The target was a (2Fe-2S)-binding protein from a Planctomycetota bacterium.

Target sequence: MADTGPTLRFRDVCIPQKAGEDVLSQLLLAGAPIQYLCMGGTCGTCRVRVLRGQEHLNEVAPGERHWFPDTTGEVRLACQAICKGTGDVVVEQSLKPTRQSKAV

Starting nanobody, numbered sequentially along the chain: QVQLQESGGGLVQAGGSLRLSCAASGSTTSYTSFGWYRQAPGKQRELVAAISRTGGTVYANSVKGRFTISRDNAANTVYLQMNSLKPEDTAVYYCNVRQAAGDGGLDDYWGQGTQVTVSS

Folding the sequences together gives this model.
């Protein structure tokens, strides 16, 4: 816990950033209930609002503009948003909760 | 409803290998993500590896370089090749299928789990 670097937050999950890594992978491996499907920027399921720190993420990719043509970085695809390690980032999703079922 | 057929678990010596398989059938779509999760006694279930339909992958740091997730889209099957196994890998491993629901949400389906035990 002596980690003094910038953090990445999603709801109750707050973790130290790994610079150069995407928002989705970091949050998923930390156990966050972040929504995703394709992990490649093609489906839009991992969309997040950036509540704080959009300047600490990489530039919006051309593929992201397919989903958000007018974004200035306040809405990103978490799988395409790379933490630069330059400051805290806070993201959120307002999607339906994923339904959980046991397979038969 | 989705059916999952998990196989490949068991007891193995440290340094050994196992290959887990999980075949999905029933009400599956072609637009799916597979995952392998594990849960050791007294611990929370954790993601081990996930793979999307197009081949994008995520691995837990503790398994990178030792485990490989792959999928056969024609057979609707996900695999986890586990090499250089350690006692710390001992857990129940669960297959997960995530797919789009018709209402814009997501459905996660979970297997019954298969035990992997790595003895020293």
């Amino acid at each position: 816990m002596a980690d003094t670097g910038p953090t990445l937050r999603f709801r109750d999950v707050c973790i130290p950033q790994k610079a150069g890594e995407d928002v989705l992978s970091q949050l998923l491996l930390a156990g966050a209930p972040i929504q995703y499907l394709c992990m490649g920027g093609t489906c839009g399921t991992c969309r997040v609002r950036v509540l704080r720190g959009q300047e600490h993420l990489n530039e919006v990719a051309p593929g992201e503009r397919h989903w958000f043509p007018d974004t200035t970085g306040e809405v990103r695809l978490a799988c395409q948003a790379i933490c630069k390690g330059t400051g805290d980032v806070v993201v959120e999703q307002s999607l339906k909760p994923t339904r959980q079922s046991k397979a038969v | 409803q989705v059916q999952l057929q998990e196989s490949g678990g068991g007891l193995v010596q440290a340094g050994g290998s196992l290959r887990l398989s999980c075949a999905a059938s029933g009400s599956t779509t072609s637009y799916t993500s597979f995952g392998w999760y594990r849960q050791a006694p007294g611990k929370q279930r954790e993601l081990v590896a996930a793979i999307s339909r197009t081949g994008g992958t995520v691995y837990a740091n503790s398994v990178k370089g030792r485990f490989t997730i792959s999928r056969d889209n024609a057979a609707n099957t996900v695999y986890l090749q586990m090499n250089s196994l350690k006692p710390e890998d001992t857990a129940v491993y669960y297959c997960n299928v995530r797919q789009a629901a018709g209402d814009g949400g997501l459905d996660d389906y979970w297997g019954q789990g298969t035990q992997v035990t790595v003895s020293s």

All structures were computed, and every statement about binding is a prediction from a modelled interface, not a measurement.

If the starting binder was edited by p.Tyr59Leu + p.Asp103Tyr, it was predicted to bind less strongly. In CDR3, Asp103 had formed salt bridges with target Lys96 and Arg99, which neutral tyrosine cannot do, while Tyr59 in CDR2 had only grazed target Leu29. Lost charge pairing was a plausible cause, but the candidate had no reliable pose to inspect. The starting design remained the template.

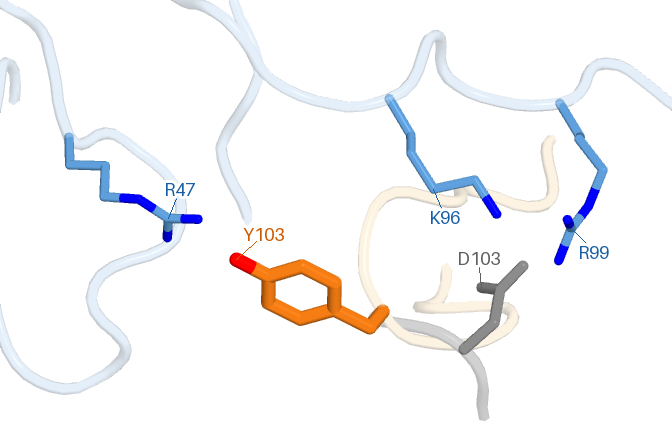
The p.Asp103Tyr edit laid onto the template's pose near target Arg47, Lys96 and Arg99, with the old side chain gray, the new one orange and target residues blue. Dashes in these pictures mark polar contacts in a single prediction; some don't hold up in repeat predictions, and the text doesn't count them.

The edits p.Gly56Ile + p.Val58Leu + p.Ala100Arg + p.Asp107Trp rendered the binder far more potent in the prediction. In CDR2, Ile56 rested against target Met39, which glycine had scarcely reached, and the longer Leu58 added target Leu28 to valine's contacts with Ser25 and Leu29. In CDR3, Arg100 gained a hydrogen bond to target Thr45, and Trp107 lay against target Arg99 in place of a salt bridge. Some framework contacts with the target's C-terminal tail shifted or disappeared. Greater nonpolar burial probably helped, though no edit could be credited alone. All four entered the template.

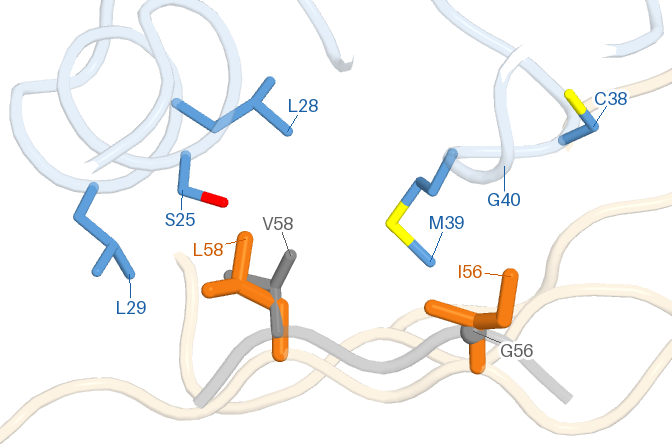
The p.Val58Leu and p.Gly56Ile edits with target Ser25, Leu28, Leu29, Cys38, Met39 and Gly40.

The p.Tyr31Asp + p.Gly102Asp variant was expected to bind about equally well. In CDR1, Asp31 kept tyrosine's contact with target Leu37, and CDR3 position 102 had no lasting target contact before or after. Framework Trp110 and Gln112 lost contacts with the target's tail at no evident cost. The ring at position 31 thus seemed dispensable in this setting. The template was unchanged.

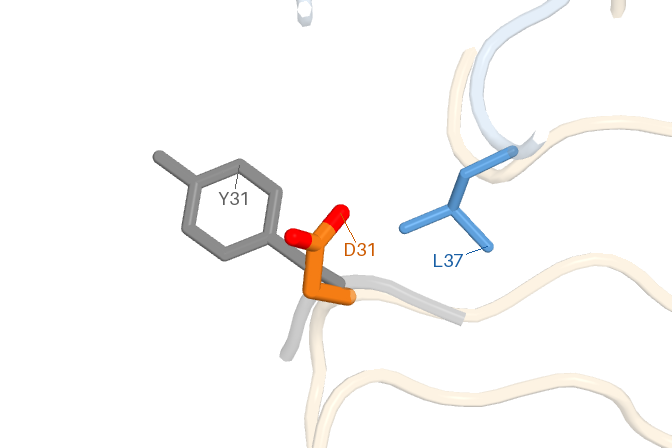
The p.Tyr31Asp edit beside target Leu37.

With p.Ser33Arg + p.Ser52Leu + p.Trp107Tyr, the binder was predicted to bind far less strongly. The two serines, in CDR1 and CDR2, had sat against target Leu37 and Cys38 respectively, and Trp107 against target Arg99. Larger side chains may have crowded the target loop, but without a dependable pose this could not be separated from the loss of tryptophan. The edits were dropped.

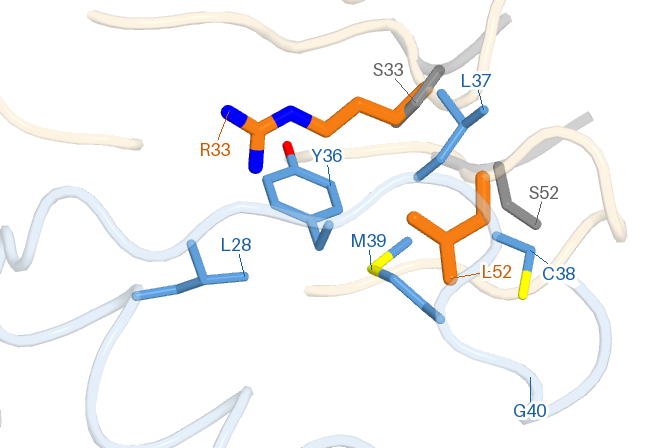
The p.Ser33Arg and p.Ser52Leu edits laid onto the template's pose near target Leu28 and Tyr36 to Gly40.

Introducing p.Thr32Ser + p.Ala50Leu + p.Gly105Glu raised the binder's predicted potency. In CDR2, Leu50 settled against target Tyr36 and Met39, hydrophobic side chains that alanine had hardly reached. In CDR3, Glu105 formed a salt bridge with target Lys96, where glycine had made no steady contact. Ser32 in CDR1 brushed target Leu37 just as threonine had. Better filling, charge pairing or both could have explained the gain, and this candidate became the template.

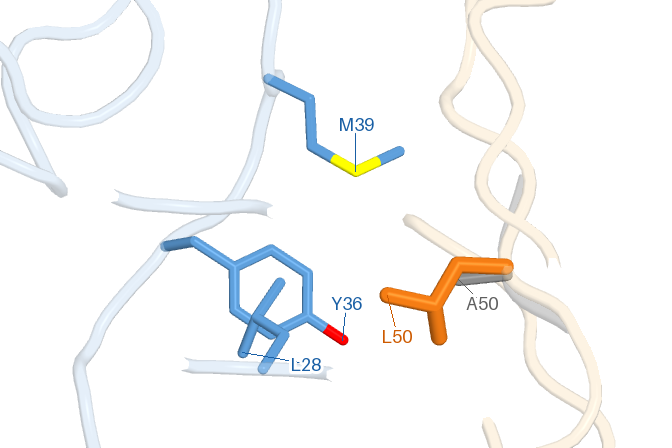
The p.Ala50Leu edit with target Leu28, Tyr36 and Met39.

The p.Phe34Met + p.Arg53His variant bound better, according to the prediction. CDR1 position 34 made no steady target contact with either side chain, and His53 in CDR2 only skimmed target Cys38, where arginine had made no lasting contact. These contacts did not explain the improvement. Both edits were carried into the template.

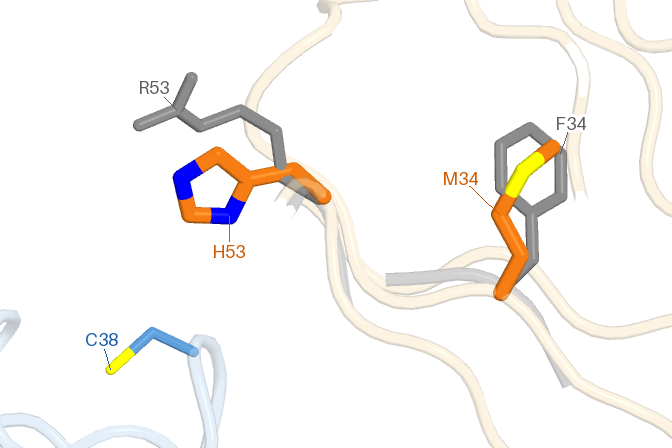
The p.Arg53His and p.Phe34Met edits, shown with target Cys38.

If the template was edited by p.Leu50Glu + p.Tyr59Lys, its computed binding weakened. Glu50 still touched target Tyr36 and hydrogen-bonded to it, but gave up leucine's contact with Met39. Lys59, like tyrosine, only grazed target Leu29. Elsewhere, framework Leu47 lost target Leu28, and CDR3 Arg98 lost target Thr98 and rearranged its hydrogen bonding to Tyr36. A new hydrogen bond apparently did not repay placing a charge on a hydrophobic patch. The template stood.

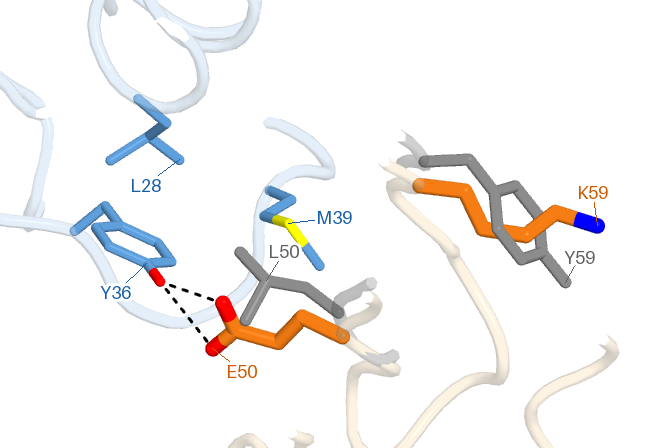
The p.Leu50Glu and p.Tyr59Lys edits, shown with target Leu28, Tyr36 and Met39.

The CDR3 edits p.Asp108Arg + p.Tyr109Ile left the binder far less potent in the model. Arg108 kept the backbone hydrogen bonds to target Arg99 and Ser101 but lost aspartate's hydrogen bond to Gln100, and it brought a positive charge to an already basic tail. Ile109 touched target Ser101 as tyrosine had. Binder Ile56 also lost target Met39 and Arg98 lost some of its hold, although Ser33 gained hydrogen bonds to target Leu37. Position 108 seemed the likelier culprit, and neither edit was kept.

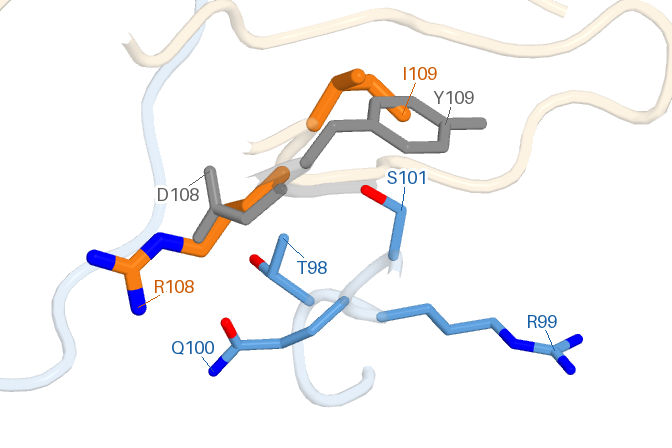
The p.Asp108Arg and p.Tyr109Ile edits with target Thr98, Arg99, Gln100 and Ser101.

The p.Tyr31Val + p.Arg98Phe + p.Leu106Thr + p.Trp107Asp variant was expected to bind far worse. Binder Arg98 had hydrogen-bonded to the backbone of target Tyr36 and leaned on Tyr36, Leu37 and Thr98; phenylalanine, with no side-chain donor, kept only the Tyr36 packing. Thr106 gained a hydrogen bond to target Gln35 but lost leucine's contact with Thr98 and its backbone bond to Arg99. Asp107 regained its salt bridge to target Arg99, but gave up tryptophan's spread over Arg99, Gln100 and Ser101. Val31 lost target Cys43 and barely reached Leu37. The new polar contacts seemed a poor exchange for so much packing, and the template was retained.

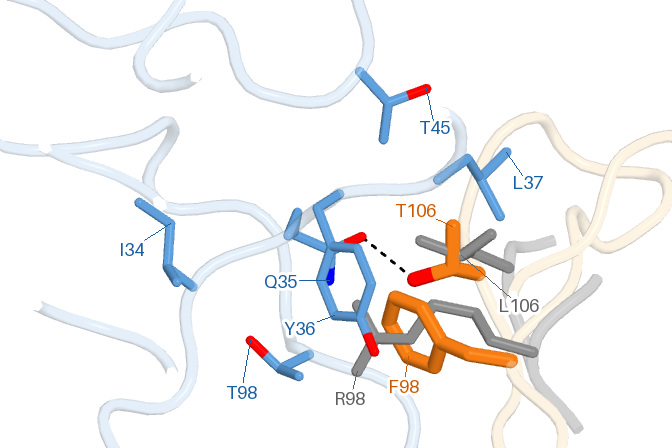
The p.Leu106Thr and p.Arg98Phe edits with target Ile34 to Leu37, Thr45 and Thr98.

With p.Tyr31Trp + p.Asp108Gly, the binder was predicted to bind far less strongly. Trp31, despite its size, did not hold tyrosine's contacts with target Leu37 and Cys43. Gly108 kept only the backbone bond to target Arg99, losing Thr98, Gln100 and Ser101, and binder Arg98 lost much of its grip too. Flexible glycine may have loosened CDR3's pairing with the tail, though Trp31 could have shared the blame. The candidate was set aside.

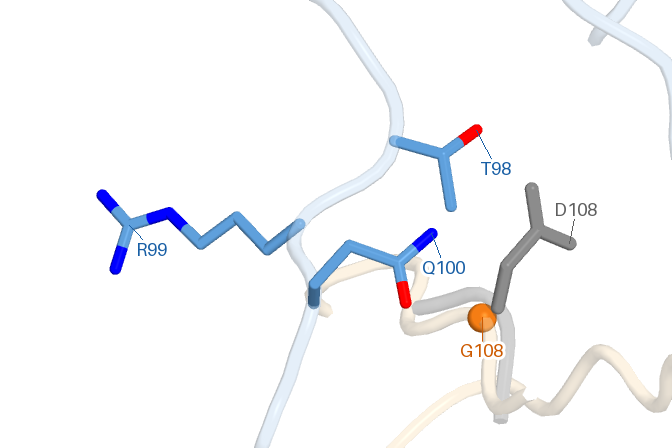
The p.Asp108Gly edit with target Thr98, Arg99 and Gln100.

Together, p.Leu50Gly + p.Leu58Glu + p.Tyr59Asn + p.Glu105Tyr sharply lowered the binder's predicted potency. Leu50 had covered target Tyr36 and Met39, Leu58 had covered target Ser25, Leu28 and Leu29, and Glu105 had paired with target Lys96; Tyr59 was peripheral. No trustworthy pose emerged, but removing one leucine, swapping the other for a charge and giving up a salt bridge could each have hurt. The template stayed.

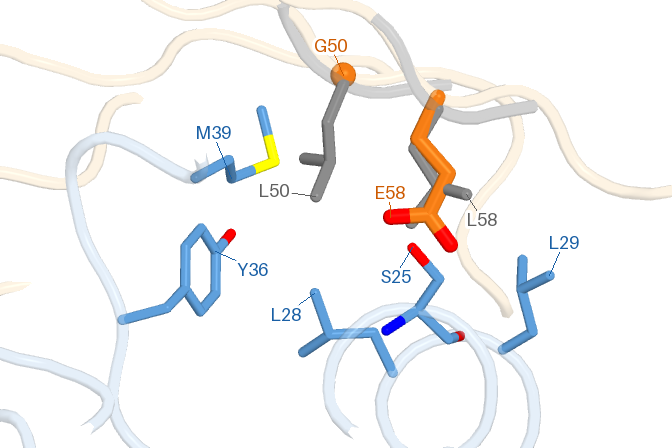
The p.Leu58Glu and p.Leu50Gly edits laid onto the template's pose near target Ser25, Leu28, Leu29, Tyr36 and Met39.

The p.Leu50Ala + p.Leu58Val variant, which restored two starting residues, bound worse in the prediction. Ala50 scarcely reached target Tyr36 and Met39, and Val58 kept target Leu29 but not Ser25 or Leu28. Binder Arg98 also lost target Leu37. Since both replacements were nonpolar, the result suggested that reach mattered as well as hydrophobicity. It supported the leucines as a pair, and both stayed in the template.

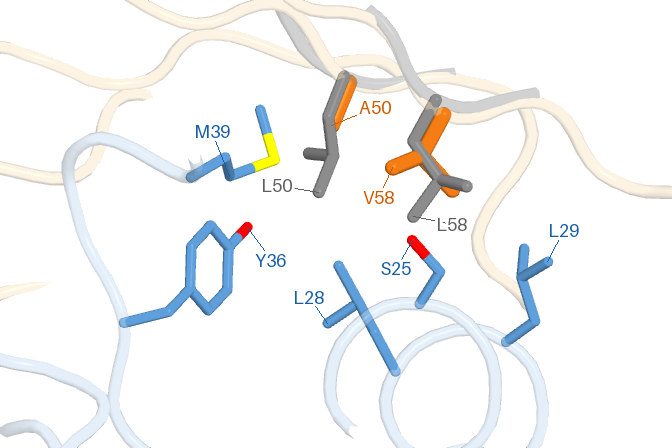
The p.Leu58Val and p.Leu50Ala edits with target Ser25, Leu28, Leu29, Tyr36 and Met39.

If the template was edited by p.Ser33Ala + p.Ile56Ala + p.Tyr59Phe + p.Asp108His, its computed binding fell steeply. Ser33 and Tyr59 had made only glancing contacts, whereas Ile56 had rested on target Met39 and Asp108 had engaged target Thr98 through Ser101. The pose was too uncertain to read, but the result fitted the earlier losses seen when Asp108 was replaced, again alongside other edits. Nothing was carried forward.

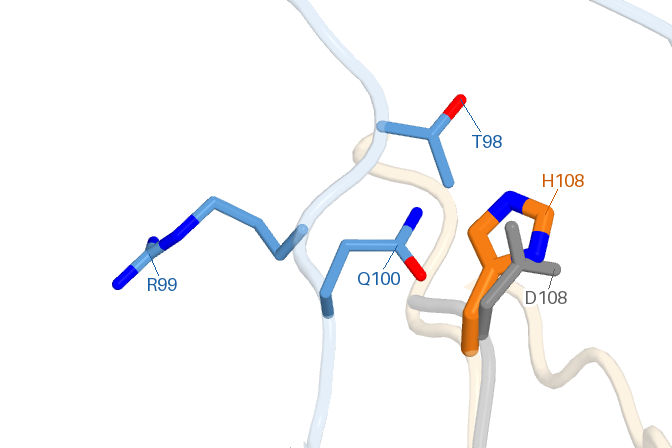
The p.Asp108His edit laid onto the template's pose near target Thr98, Arg99 and Gln100.

The edits p.Leu50Ala + p.Ser52Gly + p.Trp107Glu made the binder less potent in the model. Ala50 touched target Met39 but lost Tyr36, while Gly52 grazed target Cys38 and Met39 as serine had. Glu107 formed a salt bridge with target Arg99 and a hydrogen bond to Ser101, but lost tryptophan's contact with Gln100. Framework Val2, Leu4 and Trp110 regained starting contacts with the tail. These additions apparently did not offset the smaller nonpolar surface, so the template was kept.

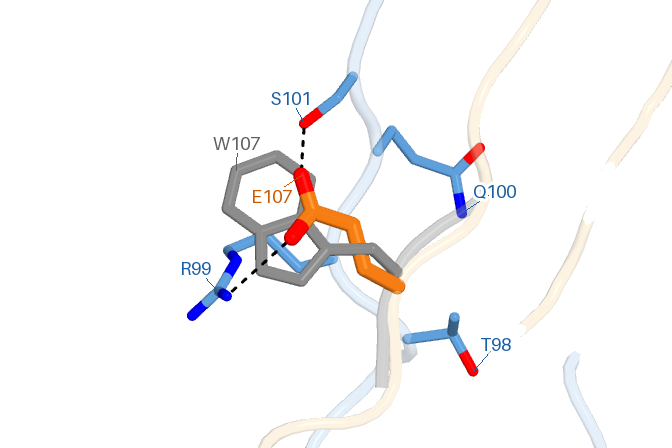
The p.Trp107Glu edit with target Thr98, Arg99, Gln100 and Ser101.

The p.Ser32Phe + p.Ser33Pro + p.Ser52Gly variant was expected to bind worse. Phe32 pressed on target Leu37 and Pro33 on target Tyr36 and Leu37, more closely than the serines had, while Gly52 lost a faint contact with target Cys38. The contacts did not account for the decline, though proline might have strained the CDR1 backbone. The template did not change.

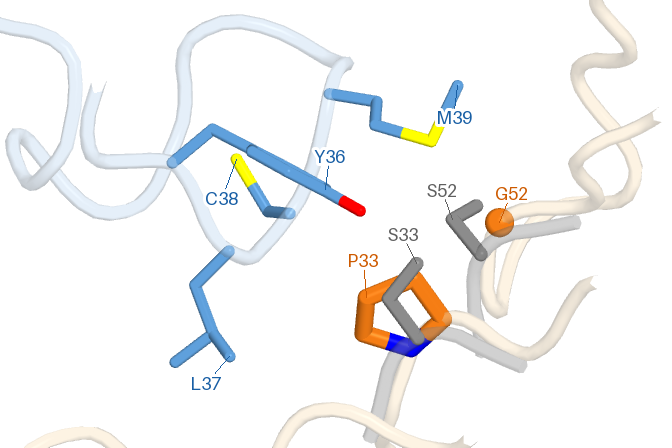
The p.Ser33Pro and p.Ser52Gly edits with target Tyr36, Leu37, Cys38 and Met39.

With p.Tyr31Ser + p.Ser33Glu + p.Leu50His + p.Trp107Arg, the binder was predicted to bind far less strongly. Tyr31, Ser33 and Leu50 had faced the largely hydrophobic target loop around Tyr36, Leu37 and Met39, and Trp107 had lain on target Arg99. Polar groups against that loop, or arginine beside arginine, might have been unfavorable, but no credible pose was available to tell. The edits were discarded.

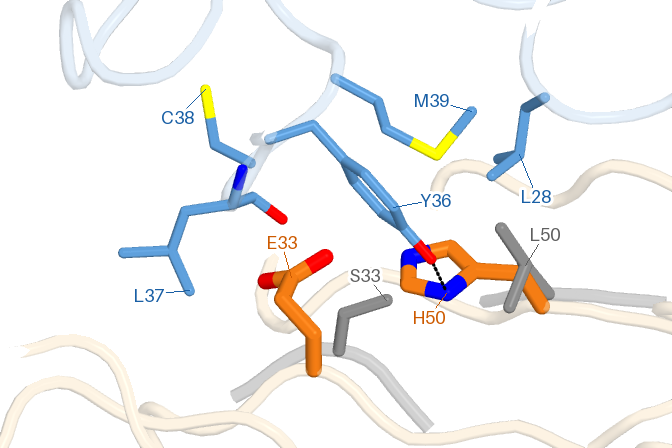
The p.Leu50His and p.Ser33Glu edits laid onto the template's pose near target Leu28 and Tyr36 to Met39.

The best design overall was the template carrying p.Thr32Ser + p.Phe34Met + p.Ala50Leu + p.Arg53His + p.Gly56Ile + p.Val58Leu + p.Ala100Arg + p.Gly105Glu + p.Asp107Trp. It had a confidently modelled interface and was predicted to bind far better than the starting nanobody.

Its sequence was: QVQLQESGGGLVQAGGSLRLSCAASGSTTSYSSMGWYRQAPGKQRELVALISHTGITLYANSVKGRFTISRDNAANTVYLQMNSLKPEDTAVYYCNVRQRAGDGELWDYWGQGTQVTVSS

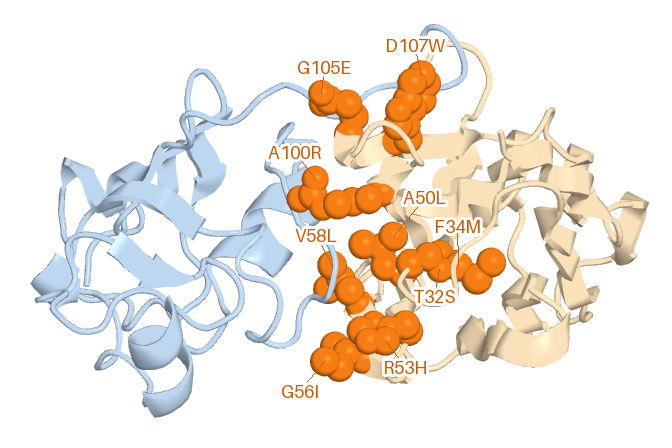
The whole final complex, with the target pale blue, the binder pale orange and side chains that differ from the start as orange spheres.

The predictions favored a binder that held two parts of this target. The hydrophobic patch of target Leu28, Leu29, Tyr36 and Met39 was best covered by nonpolar side chains long enough to reach it: binder Leu50, Ile56 and Leu58, alongside framework Leu47. The target's basic tail was held by CDR3, with acidic Glu105 facing Lys96, the broad ring of Trp107 over Arg99 to Ser101, and Asp108 hydrogen-bonding to Gln100. The backbones of binder Leu106 and Asp108 paired with that tail, and framework Trp110 and Gly111 extended the hold. Between the two regions, binder Arg98 offered a donor to the backbone of target Tyr36 and, with Leu106, bridged target Leu37 and Thr98.

The predictions disfavored candidates that shortened or charged the residues at binder positions 50 and 58, replaced Asp108, traded Trp107 for a charged residue, or put bulk or proline at position 33. Most of these lessons came from combined edits, so they were firmer for regions than for single residues. In general, the models favored preserving close nonpolar packing over exchanging it for an extra hydrogen bond or salt bridge.